Designing a minibinder for terephthalate 1,2-dioxygenase

Our target is a protein chain from terephthalate 1,2-dioxygenase, an enzyme of Pseudomonadota bacteria. The site we are looking at brings together a helix, neighbouring strands and loops, and offers a mixture of charged and hydrophobic side chains.

Here is the target: MSESIFEEINKFNTAYAACIDGDRLEAWPNFFTDHCLYKVTTVENYEAGRPAGLIYANSKGMLSDRISALREANIYESHRYRHLIGMPLIEDGQEVIACETAFFVSRIMRGGEISMFATGKYVDELVRTASGILIKKRVVVCDSISIDTLLAIPL

And here is the starting binder, 69 residues long: SLRMVRILFRDAGNYKLGKVKTAEELRAEMEKTLAQVLEEFPQYSEEDIRAVFDEVLAQTIAALEKQNQ

Folding the sequences together gives this model.
Amino acid sequence: MSESIFEEINKFNTAYAACIDGDRLEAWPNFFTDHCLYKVTTVENYEAGRPAGLIYANSKGMLSDRISALREANIYESHRYRHLIGMPLIEDGQEVIACETAFFVSRIMRGGEISMFATGKYVDELVRTASGILIKKRVVVCDSISIDTLLAIPL
Amino acid sequence: SLRMVRILFRDAGNYKLGKVKTAEELRAEMEKTLAQVLEEFPQYSEEDIRAVFDEVLAQTIAALEKQNQ
Repeated sequence: MSESIFEEINKFNTAYAACIDGDRLEAWPNFFTDHCLYKVTTVENYEAGRPAGLIYANSKGMLSDRISALREANIYESHRYRHLIGMPLIEDGQEVIACETAFFVSRIMRGGEISMFATGKYVDELVRTASGILIKKRVVVCDSISIDTLLAIPL
Repeated sequence: SLRMVRILFRDAGNYKLGKVKTAEELRAEMEKTLAQVLEEFPQYSEEDIRAVFDEVLAQTIAALEKQNQ
């Protein structure tokens, strides 16, 4: 055994970001367990304990359906995205690894303008499987309540 | 196909179910999403987008009424 759980999670999140930013969206659901939770919410809702989210999926199949629908929509304007994912703060974990990880995503417009698209943290429950780390639960807590509800791409 | 548009309206509706009390409030909140979708998806006609909106809104109102019982 040559890697710490910290190194494993960092490699996992690096691969996650590269998958999305490299437009390999069909592979994105494969980062999750079959029975998972992916939720995008605001810091206000998260701190208030509200269960609703801007995006809610409770299975890998729902994630795949979302990507398929995104592909069917003819993208009006082509953009680039960059996830920068920080180091995980690991709270707890034997079977289920609980951690929080800061992130931000920039968007690069066709004309070259760079803007902040989203900033926040992942509140994660990760599991180890025979094939590596998978996400059982990822709650994306966005720092700004003014982030548009039209979040077509994965965060 | 209007599949992505339907998903976006469903997301908005589900998000608001925990935050609003009346159908009037729900409609007002979801109309903000409608304005964004109309702008973001010019490849679809406004008539088609609005038809999907009305469908999802009706479903979401029904869910709100059930929740309030």

The binder's first helix lies against the target helix that carries R66, A69 and E72, and reaches on toward target G53 and L54. Its second helix meets a target loop at L150. Each candidate makes one or more swaps in the best design so far and is compared with it. All structures and binding effects here are computed, and would take experiments to confirm.

1. We begin with K19R, in the binder's first helix, and the predicted effect is neutral. The lysine sits near another positive charge, target R50. Arginine adds a hydrogen bond to target N45 but keeps that pairing of like charges. We stay with the starting design.

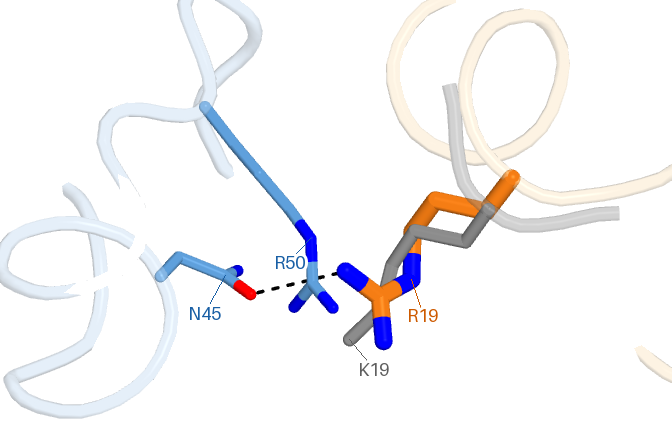
K19R beside target N45 and R50, with the old side chain in gray, the new one in orange and target residues in blue. The close-ups each come from a single predicted structure, whose polar contacts are dashed; only those that persist from model to model count as bonds in the text.

2. Next comes Y44F, in a binder loop, which is expected to leave affinity about where it is. The tyrosine only grazes target E72 and A73, and phenylalanine makes no lasting contact. The hydroxyl seems to matter little at this edge of the interface, and Y44 stays.

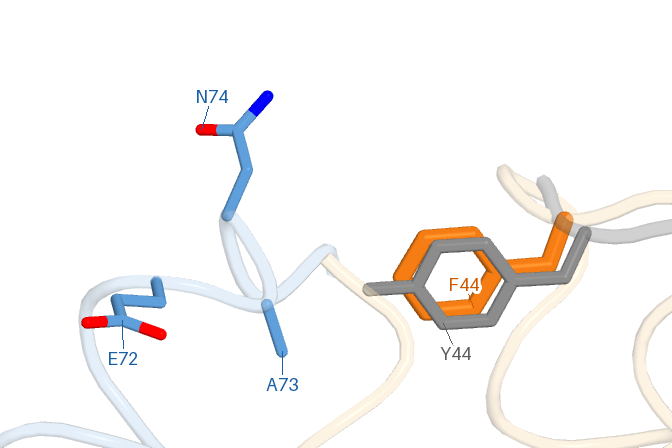
Y44F with target E72, A73 and N74.

3. The pair M4L/K16Y, both in the first helix, makes no appreciable difference to predicted stability. Methionine rests on a hydrophobic patch formed by target A69, L70, A73 and A152, and leucine reaches all of it except A152. Binder position 16 goes from no regular contact to brushing target T149. Neither swap is kept.

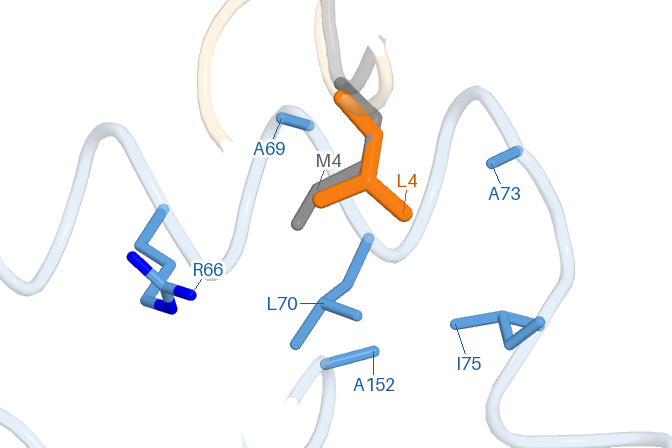
M4L among target A69, L70, A73 and A152.

4. D11L/V37L/P42I is predicted to destabilize the complex severely. Beforehand, binder D11 forms a salt bridge with target R66, binder V37 leans on target L150, and the loop proline has no stable target partner. Afterwards, the binder cannot be placed reliably. Losing the charge pair is a plausible cause, although the three swaps cannot be separated here. We discard them.

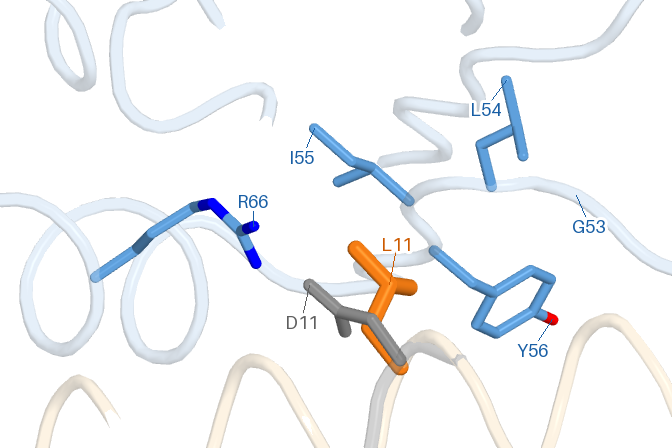
D11L near target Y56 and R66, with the variant laid onto the earlier design's pose.

5. Now take M4F/E39R/Q43H, which is expected to enhance affinity. Phenylalanine covers the same target residues as methionine, A69, L70, A73 and A152, and its broad, rigid ring may fit them more snugly. In the binder loop, histidine turns a faint contact with target A73 into a hydrogen bond to its backbone. Position 39 stays off the interface, while binder K19 gains a hydrogen bond to target N45. We cannot credit any one swap, and all three enter the best design so far.

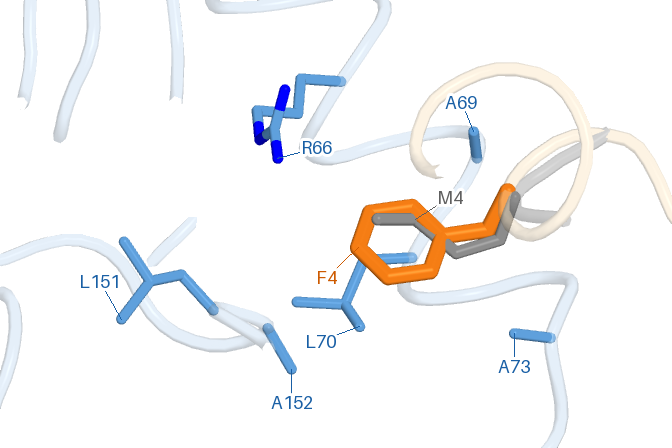
M4F against target A69, L70, A73 and A152.

6. With D11V alone, the predicted effect is strongly negative. Valine cannot replace the aspartate's salt bridge to target R66, and no dependable binding arrangement emerges. This time the position is isolated, which suggests that the first helix needs a negative charge opposite that arginine. We keep D11.

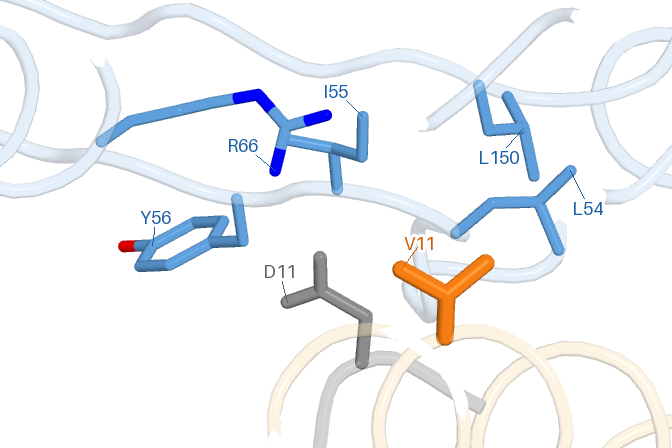
D11V with target L54, I55, Y56 and R66.

7. Moving to the second helix, Q36M is predicted to stabilize the complex. Glutamine lies against target L150, whereas methionine contacts both L150 and D148. A flexible, nonpolar chain is probably a better neighbour for the leucine than an amide is. Although binder Y15 loses a hydrogen bond to target N45, this candidate becomes the best design so far.

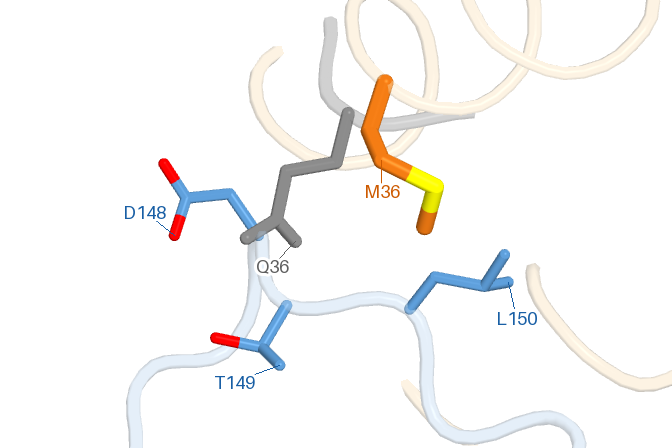
Q36M beside target D148, T149 and L150.

8. In the same helix, L38K is expected to reduce affinity. Neither side chain holds a contact with the target, and binder V37 even gains packing against target L150, so the contacts do not explain the loss. Perhaps leucine supports the binder's own fold. L38 stays.

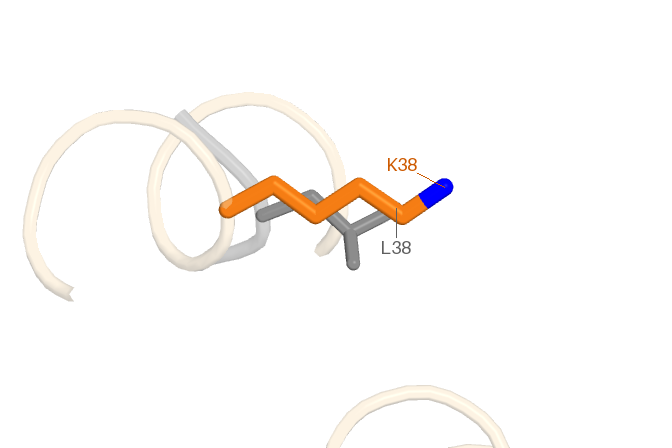
L38K, with no target residue near enough to be drawn.

9. For G18E/E40H, the predicted effect is positive. Glycine in the first helix only skims target R50, while glutamate settles against target P51 and A52 and hydrogen-bonds to the A52 backbone. Histidine at binder position 40 preserves the contact with target L150. Elsewhere, binder Y15 regains its hydrogen bond to target N45, and binder K16 forms a salt bridge with target D148, though binder E29 now brings a like charge near that aspartate. The gain may be spread across these changes, and both swaps go forward.

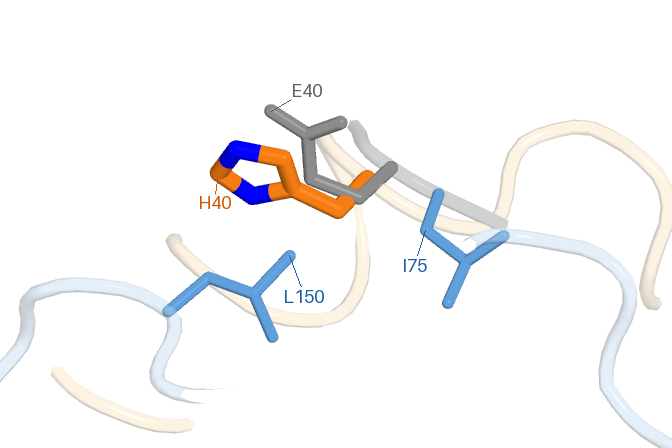
E40H next to target I75 and L150.

10. F4L/Y15A/F41I is expected to reduce affinity sharply. Binder F4 had covered the patch around target L70, and binder F41 had rested on target I75 and L150. Binder Y15 had touched target G53, L54 and I147 while bonding to N45. With all three rings gone, the model finds no convincing placement. Lost packing is a likely reason, though we cannot say which ring matters most, and we keep them all.

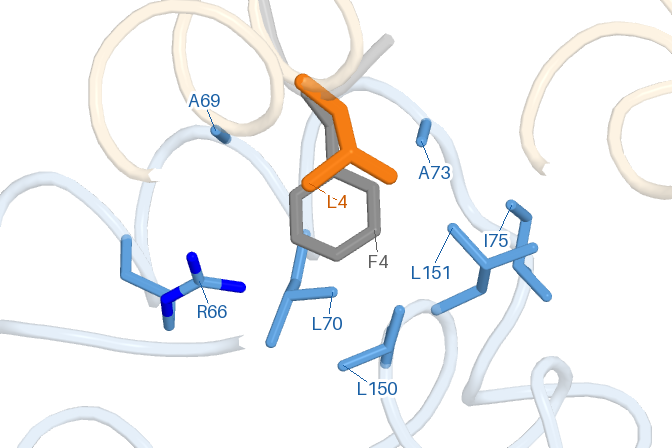
F4L among target R66, A69, L70 and A73.

11. The candidate E18G/M36Q/Q67R is predicted to destabilize the complex greatly. Returning to glycine gives up the hold on target P51 and A52, and returning to glutamine keeps target L150 but loses D148. Binder S1, F4 and Y15 also shed some packing. Position 67, in the third helix, is off the interface either way, so the two reversions are the likelier causes. Nothing is carried forward.

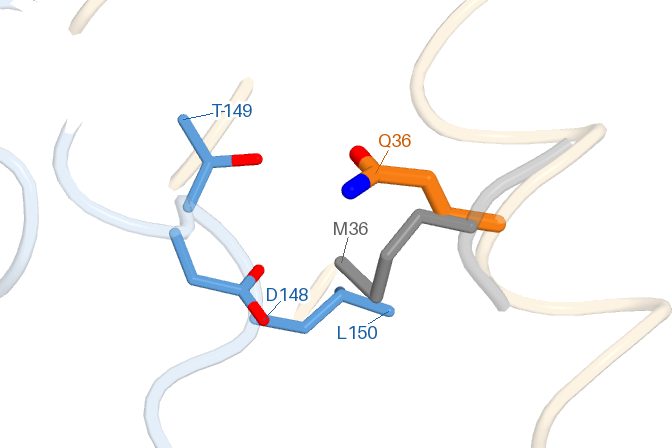
M36Q with target D148, T149 and L150.

12. K19I/M36W has a large negative predicted effect. Isoleucine removes the like charge near target R50, but also the hydrogen bond to target N45. Tryptophan touches and hydrogen-bonds to target D148, yet gives up methionine's contact with target L150, and binder Y15 and K16 both lose target I147. The bulky ring may fit poorly against this loop, though either swap could contribute. Both are dropped.

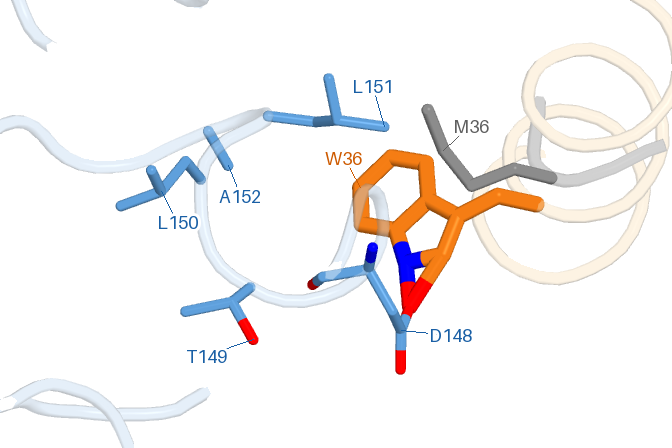
M36W alongside target residues D148 to A152.

13. With K19L/E29Q, expected affinity is essentially unchanged. Leucine trades the hydrogen bond to target N45 for packing against target R50, and glutamine removes a negative charge near target D148. Easing both apparent repulsions brings no net gain, so we keep the best design so far. Lysine at binder position 19 does look replaceable, which points tentatively to tryptophan as the trouble in the previous candidate.

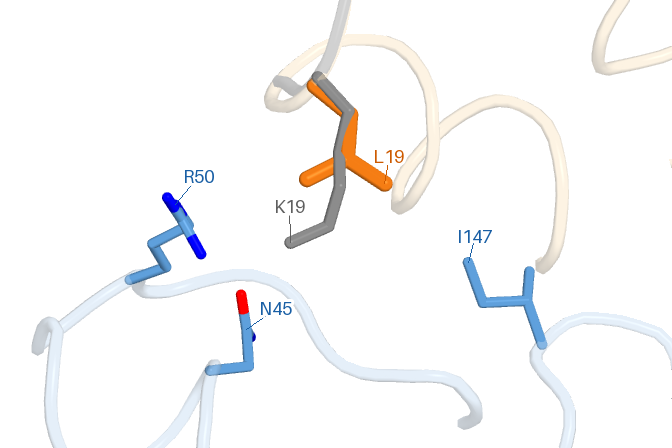
K19L near target N45, R50 and I147.

14. R3K/D11I/H40Y is predicted to destabilize the complex by a wide margin. Binder R3 had made a salt bridge to target E72 and hydrogen bonds to target S68 and the D65 backbone, a network that lysine would struggle to reproduce. Isoleucine takes away the partner of target R66, and tyrosine enlarges the side chain facing target L150. The binder's position becomes uncertain. Given D11V, losing the aspartate may be enough to explain this, and we set all three swaps aside.

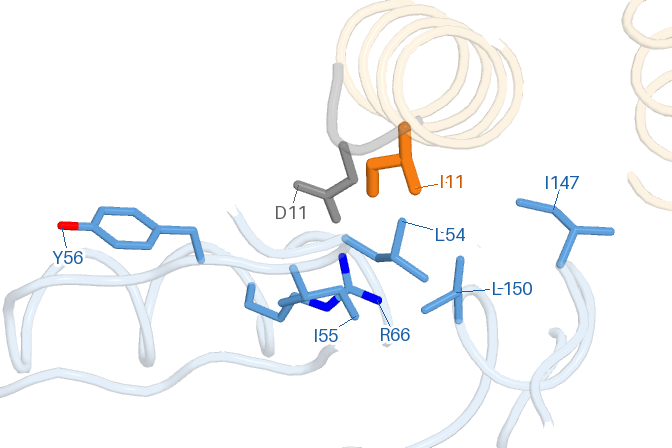
D11I with target L54, I55, Y56 and R66.

15. Reversing a charge with E18R leaves the predicted stability much the same. Arginine still lies against target A52, though without the backbone hydrogen bond or the contact with target P51. Binder Y15 picks up target A52 as a little packing is lost elsewhere. Apparently position 18 requires neither the negative charge nor that hydrogen bond. E18 remains.

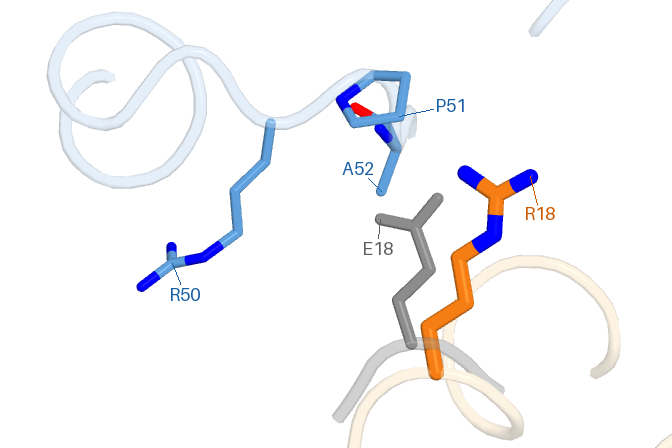
E18R beside target R50, P51 and A52.

16. Back in the second helix, T33Y is expected to reduce affinity. Threonine hydrogen-bonds to target D148 through both its side chain and its backbone. Tyrosine makes only glancing contact with target I147 and D148, and the salt bridge from binder K16 to that aspartate disappears. Both side chains have a hydroxyl, but tyrosine probably carries it too far from the helix. We retain T33.

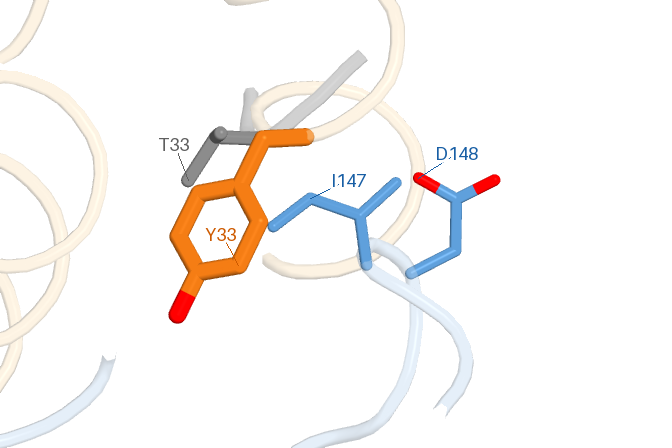
T33Y with target I147 and D148.

17. The predicted effect of L8E, in the first helix, is heavily negative. Binder L8 normally nestles against target L150, and with glutamate there, no trustworthy complex is modelled. The likely cost is that of putting a charge into a hydrophobic contact, where it would have to give up surrounding water. The leucine stays.

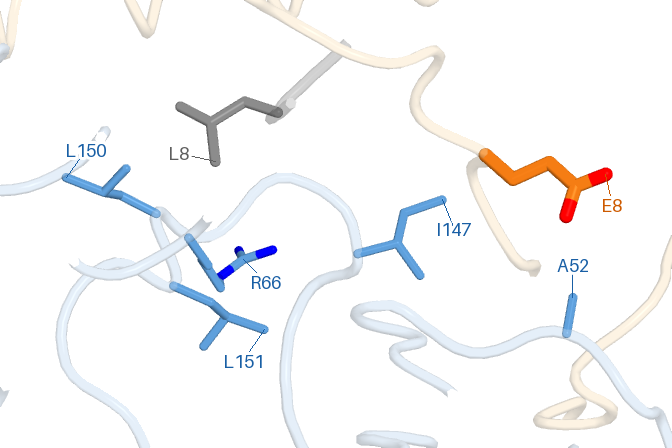
L8E near target R66, L150 and L151, with the variant laid onto the earlier design's pose.

18. F4W/Y15H/H40M is expected to reduce affinity substantially. Tryptophan adds bulk at the patch around target L70, histidine shortens the ring that reached target N45 and I147, and methionine replaces a ring beside target L150. The binder has no well-defined placement, so we have no new contacts with which to divide the blame. None of these swaps is adopted.

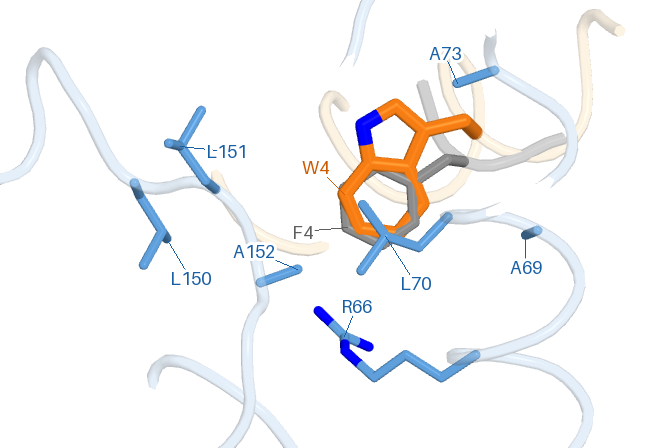
F4W among target A69, L70, A73 and A152.

19. Y15V/K32Y is predicted to destabilize the complex markedly. Valine reaches only target A52 and G53, giving up the tyrosine's contacts with N45, L54 and I147. Binder I7, K16 and K19 also lose their respective links to target R66, D148 and N45. Binder position 32 loses just a marginal contact with target D148, so the missing ring at position 15 is the more probable cause. We keep neither swap.

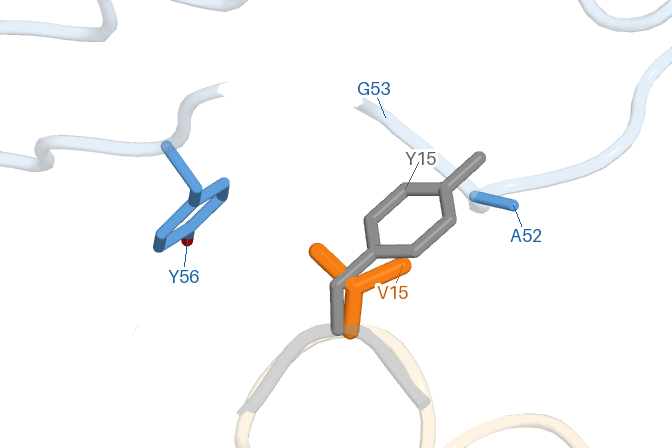
Y15V with target A52, G53 and Y56, with the old binder laid onto the new pose.

The best design overall is therefore candidate 9, which carries M4F/G18E/Q36M/E39R/E40H/Q43H. Together these swaps are expected to enhance affinity greatly over the start, and the interface is modelled with confidence.

Its sequence is: SLRFVRILFRDAGNYKLEKVKTAEELRAEMEKTLAMVLRHFPHYSEEDIRAVFDEVLAQTIAALEKQNQ

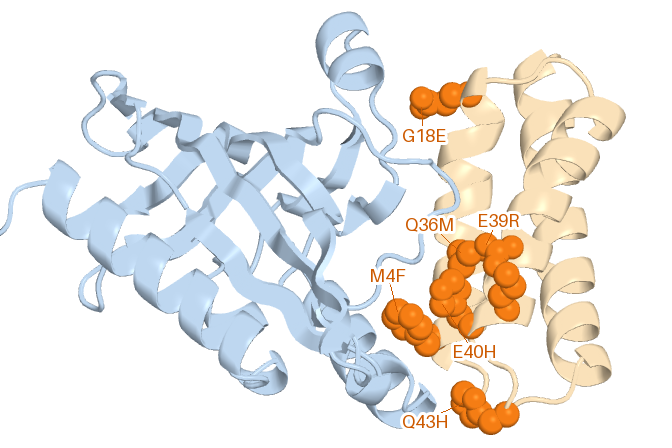
The whole final complex, with the target in pale blue, the binder in pale orange and side chains that differ from the start as orange spheres.

So what does this target want from a binder? Along the first helix, the predictions most clearly favor an aspartate at position 11, facing target R66, and a hydrophobic leucine at position 8, facing target L150. Combined swaps also support phenylalanine at position 4, on the patch around target L70, and tyrosine at position 15, spanning target N45, L54 and I147. Binder R3 supplies a polar network around target E72, although it is never tested alone. At binder position 18, a long side chain of either charge can reach target A52.

On the second helix, the predictions favor a small hydrogen-bonding threonine at position 33 for target D148, and a flexible, nonpolar methionine at position 36 for target L150. Binder H40 and F41 also surround that leucine, and binder H43 bonds to the backbone of target A73, though their separate contributions are unknown.

The predictions argue against a hydrophobic residue at binder position 11, an acid at 8, a large ring at 33 and lysine at 38. Less directly, they also discourage shrinking binder Y15 or placing tryptophan at 4 or 36.